Biochemist: The target is a DNA-directed DNA polymerase from unclassified Candidatus Eisenbacteria.

Target sequence: MPEKKPSTRSQTKSSAGRSKAGEGAPAKRTAAKAVAPSGGFALLDAAYAGRFPSTLWIEGDDESLKAAFLAEWRRAWSQAVPDAPVARVLWVRENGVDEILAAFHNVSMFSPRELTIVFDVEDLLRSEKRVAALAEGMSRPAGDSCLVLVESAADKERAKLAPARSAAAVRWQADPPNASDLLAWGQKRLAREGLTAEAGALEALVQACEGETPTFFNELGKLVAWCANAGKVTKADVAEVSRPVVGAELDEYLVAVAKGDVALAAKRLGRILAEGESEGGILFSLANLVGGALGGWARFREASQALGRRKDPRALARGLDAVYRAEAAWKGGRTDVRLALEMATREVAGA

Starting minibinder: GTEEEKRDAKMIATTVFNSMYYAARAGFVVTPEAIEEVLKKFGLKLTKRELRKIRYGNVLVFSIEDPEKFDEGREELIEMIARILEKHLS

Structural biologist: All the structures and outcomes we discuss are computed predictions, plausible but not checked by measurement.

Biochemist: What does N18Q + S19N do in the binder's first helix?

Structural biologist: Predicted binding is about the same, so the starting design remains our reference. Q18 adds a hydrogen bond to target D321. N19 keeps the bond to target W297 and also reaches the backbone of G295. These extra bonds bring no evident benefit.

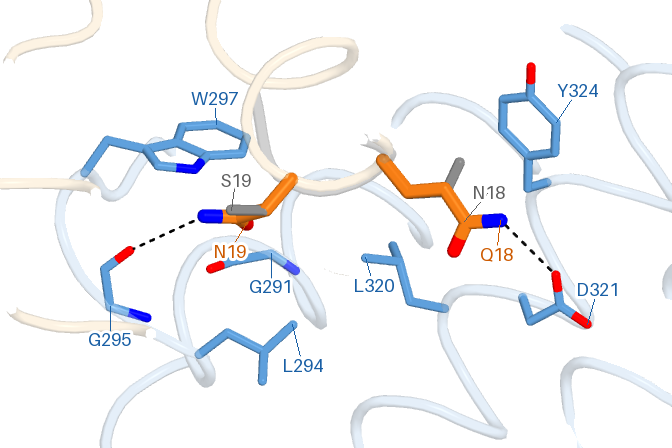
N18Q + S19N near target G295, W297 and D321, with old side chains gray, new ones orange and target residues blue. These views use one predicted model apiece and draw its polar contacts as dashes; some don't hold up in repeat predictions, and the text doesn't count them.

Biochemist: And T14I + F28Y?

Structural biologist: The calculation has no real preference. Binder position 14, on helix 1, only grazes target D321 either way. In the loop after that helix, Y28 still lies against target W297 and gains a hydrogen bond to the A298 backbone, while exchanging contact with R299 for N218.

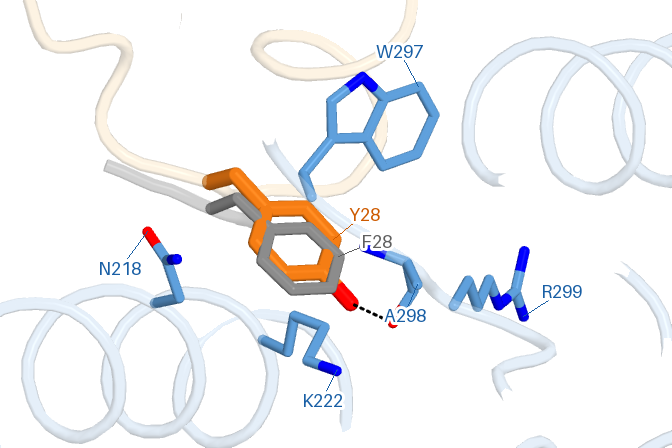
F28Y beside target N218, W297, A298 and R299.

Biochemist: How about I12F + F42A?

Structural biologist: That is a predicted loss. F42, on helix 2, rests against target L294, P313, R314 and A317, and alanine gives up nearly all of that. F12 reaches target P313 from helix 1, apparently without making up the difference.

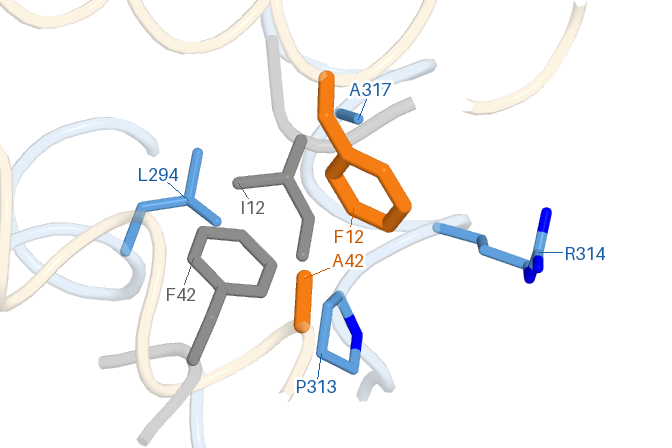
I12F + F42A near target L294, P313, R314 and A317.

Biochemist: What happens with S19L + K41Y?

Structural biologist: Predicted binding is far weaker. Leucine replaces serine's hydrogen bond to target W297 with nonpolar contacts, while Y41 on helix 2 touches target L294 and P313, as lysine does. The binder shifts, perhaps to accommodate the bulk, but either edit could be responsible.

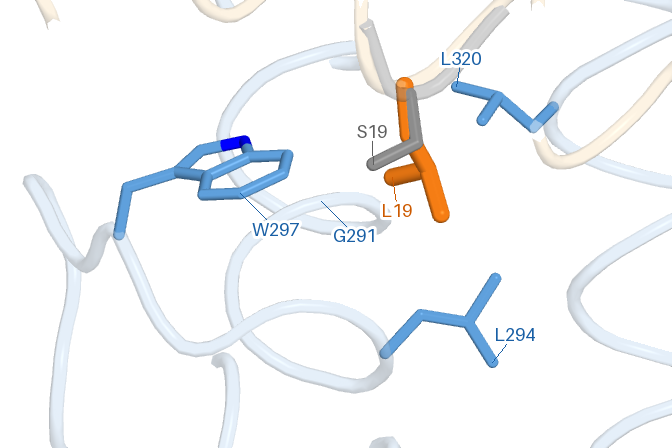
S19L among target G291, L294, W297 and L320, with the old binder overlaid on the new pose.

Biochemist: What about T15K + N18Y, both on helix 1?

Structural biologist: The calculation strongly disfavors it. T15 nestles against target L294 and A317, whereas lysine finds no stable partner, plausibly because that patch is nonpolar. Y18 keeps target Y324 but loses L320. The binder moves, and its S19 and Y22 lose their contacts with target W297.

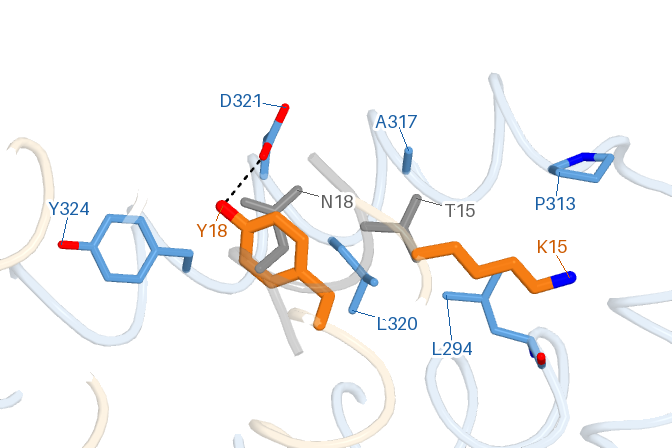
T15K + N18Y near target L294, A317, L320 and Y324.

Biochemist: Suppose we pair N18Q + F28Y?

Structural biologist: The modelled interaction is essentially unchanged. Q18 again hydrogen-bonds to target D321, and Y28 to the target backbone at A298 and R299. Such bonds may only repay the cost of displacing water.

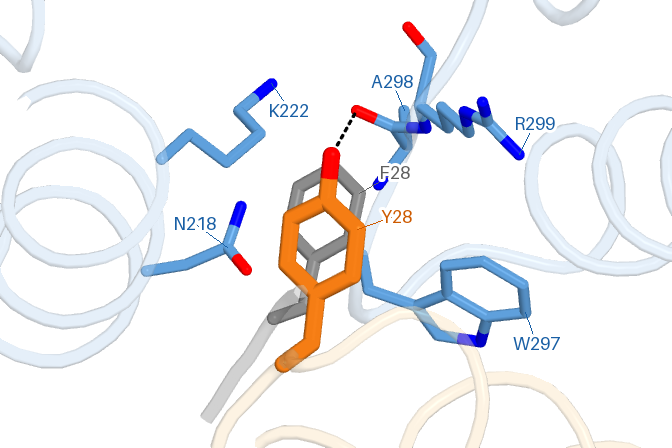
F28Y with target W297, A298 and R299.

Biochemist: And D8T + A26S?

Structural biologist: This variant is expected to be a stronger binder and becomes the reference. At the end of helix 1, A26 scarcely reaches the target, but serine's hydroxyl hydrogen-bonds to target N288. T8, earlier in the helix, gives up a salt bridge to target R314. That makes S26 the likelier contributor, although no variant separates the two.

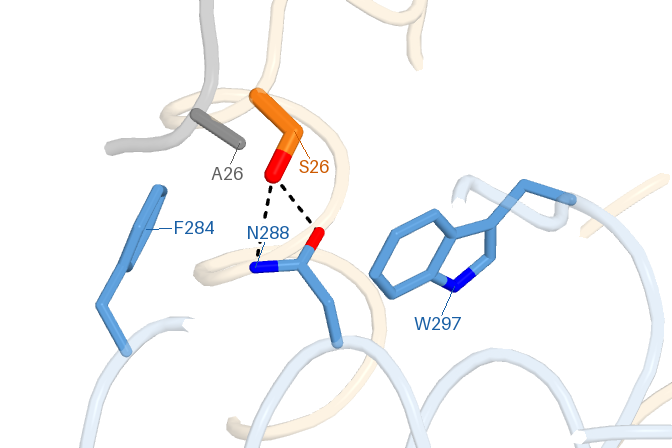
A26S beside target F284, N288 and W297.

Biochemist: With those carried forward, what does Y22M + R49N do?

Structural biologist: The modelled interaction gets weaker. On helix 1, methionine keeps some of Y22's packing but loses target F284 and L320, along with the hydrogen bond to E327. On helix 3, N49 forfeits arginine's salt bridges to target D120 and D123. Either loss could matter.

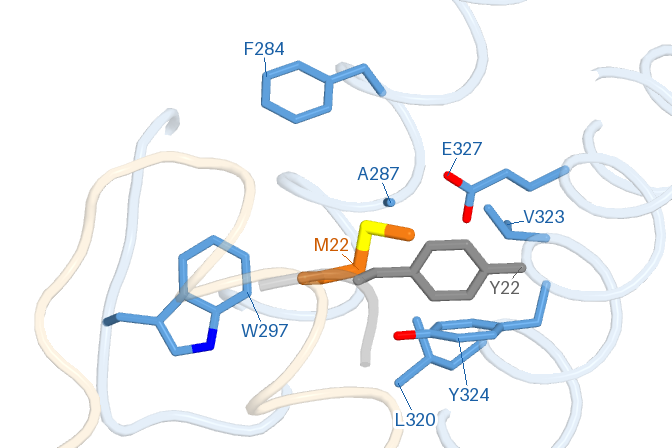
Y22M among target F284, W297, Y324 and E327.

Biochemist: How does S26G + F28L fare?

Structural biologist: It gives a large predicted loss. Glycine has no hydroxyl for target N288, and L28 keeps target W297 but no longer covers A298 and R299. Binder S19 and Y22 also lose hold of W297, suggesting that the disturbance spreads along helix 1.

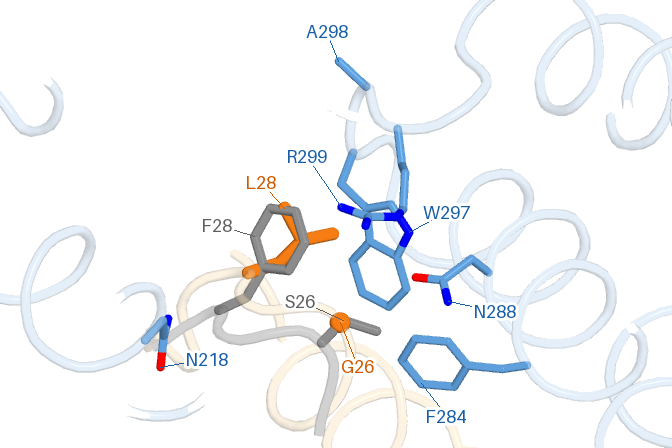
S26G + F28L near target N288, W297, A298 and R299.

Biochemist: What about R52Y + K69R, on helices 3 and 4?

Structural biologist: There is little predicted change. Y52 trades a salt bridge with target D120 for a hydrogen bond to E63 and contact with F119, possibly an even exchange. R69 loses lysine's bond to the target's A84 backbone.

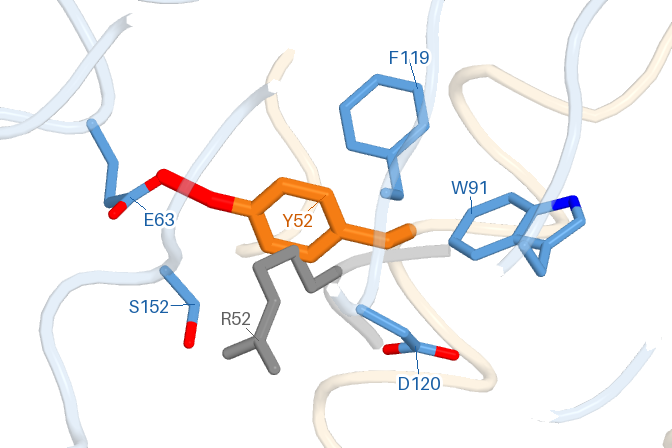
R52Y near target E63, F119 and D120.

Biochemist: And R25Y + R52Q?

Structural biologist: Predicted binding stays about level, though the binder repositions. Y25, on helix 1, still touches target F284, losing both the salt bridge to E327 and a potentially repulsive approach to K331. Q52 makes no lasting contact, so neither arginine seems essential.

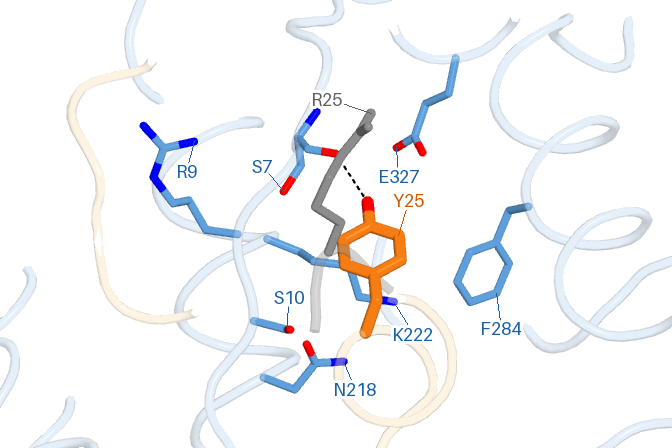
R25Y beside target K222, F284 and E327.

Biochemist: What comes of S19I + S26V?

Structural biologist: The modelled interaction gets much weaker. Both serines give way to branched, nonpolar side chains. I19 touches target L294 instead of hydrogen-bonding to W297, and V26 meets target F284 instead of bonding to N288. Binder Y22 loses W297 too. Nonpolar contact seems a poor substitute for the polar bonds at one or both positions.

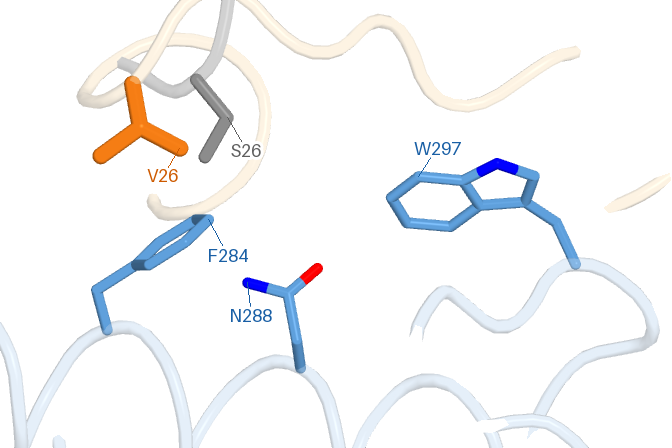
S26V beside target F284, N288 and W297.

Biochemist: What does R25Y + K41F give?

Structural biologist: A much weaker binder is expected. Y25 again loses the salt bridge. F41 extends lysine's contacts to target A293 and G308, but binder T15 leaves target L294 and binder S19 loses its bonds to target W297. Since R25Y is tolerated alongside R52Q, I suspect the ring at 41 unsettles helix 1.

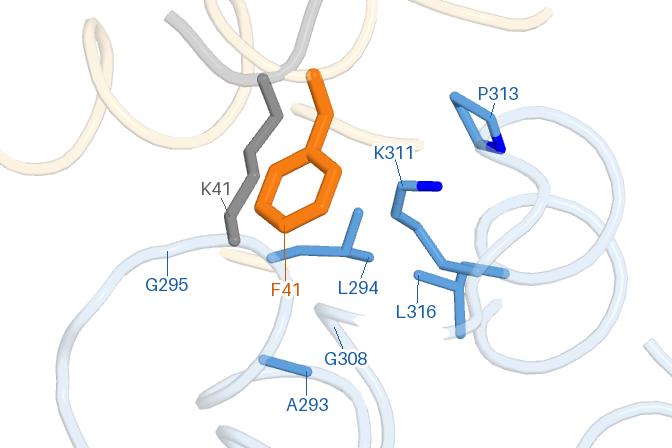
K41F near target A293, L294, G308 and P313.

Biochemist: How about F28Y + R55M?

Structural biologist: That is a predicted gain, and both edits join the reference. Y28 keeps phenylalanine's contacts with target W297, A298 and R299 and adds a hydrogen bond to the A298 backbone. M55, on helix 3, lies against target E63 as arginine does, and binder R52 and Y56 now press against E63 as well. Since the earlier variants with F28Y come out level, the benefit may depend on M55 or on the edits already carried forward. The contacts don't settle which.

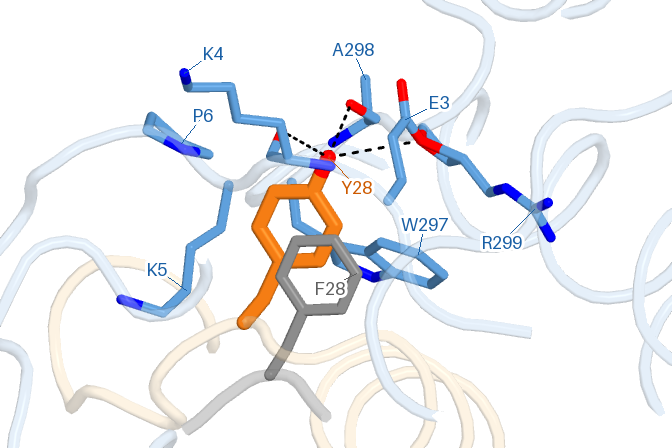
F28Y beside target W297, A298 and R299.

Biochemist: And Y28L + Y56N?

Structural biologist: Predicted binding is far weaker. Y56, on helix 3, hydrogen-bonds to target E63 and sits among K66, A67, L70, W91 and F119, of which the smaller asparagine retains only F119. L28 again leaves target A298 and R299, and binder S19 again loses W297. Removing either ring could account for the drop.

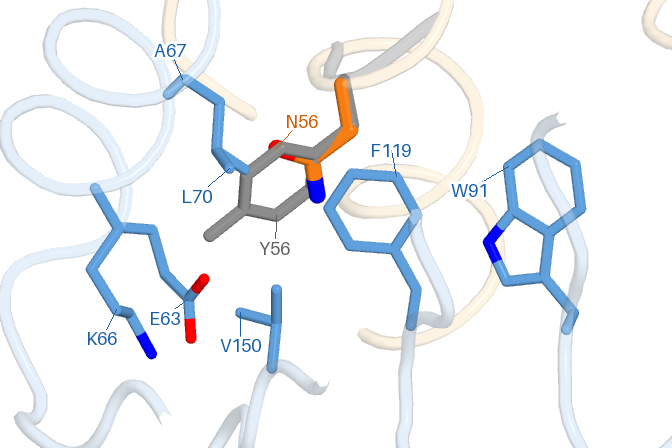
Y56N among target E63, K66, A67, L70, W91 and F119.

Biochemist: Which design comes out best overall?

Structural biologist: The one carrying D8T + A26S + F28Y + R55M. Its predicted binding is far stronger than that of the starting design, and its interface is modelled with confidence.

Final sequence: GTEEEKRTAKMIATTVFNSMYYAARSGYVVTPEAIEEVLKKFGLKLTKRELRKIMYGNVLVFSIEDPEKFDEGREELIEMIARILEKHLS

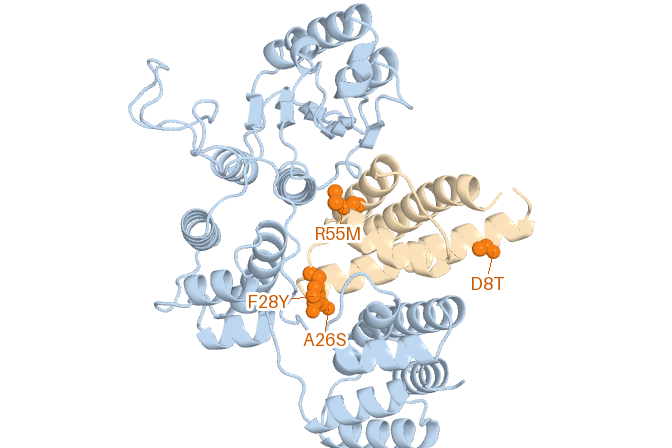
The whole final complex, with the target pale blue, the binder pale orange and the side chains from D8T + A26S + F28Y + R55M as orange spheres.

Biochemist: So what does this target want from a binder?

Structural biologist: The predictions favor a close fit around target W297, though the edits come in pairs, so each position's role is an inference. On binder helix 1, that means threonine at 15 against target L294 and A317, a compact polar side chain at 19 bonding to W297, tyrosine at 22 spanning target F284, W297, Y324 and E327, and serine at 26 for target N288. In the following loop, they favor an aromatic ring at 28, tyrosine in the best design.

Elsewhere on the binder, they favor F42 against target L294 and P313, and Y56 beside target E63, W91 and F119. Binder R49 may add support through target D120 and D123, while binder positions 14, 25 and 52 appear more tolerant.

The disfavored variants put branched nonpolar side chains at binder 19 or 26, glycine at 26, an aromatic ring at 41, or lysine at 15 together with tyrosine at 18, or they remove the rings at 22, 28, 42 or 56. Every large predicted loss breaks the hydrogen bond between binder position 19 and target W297, so that looks like the first contact to preserve.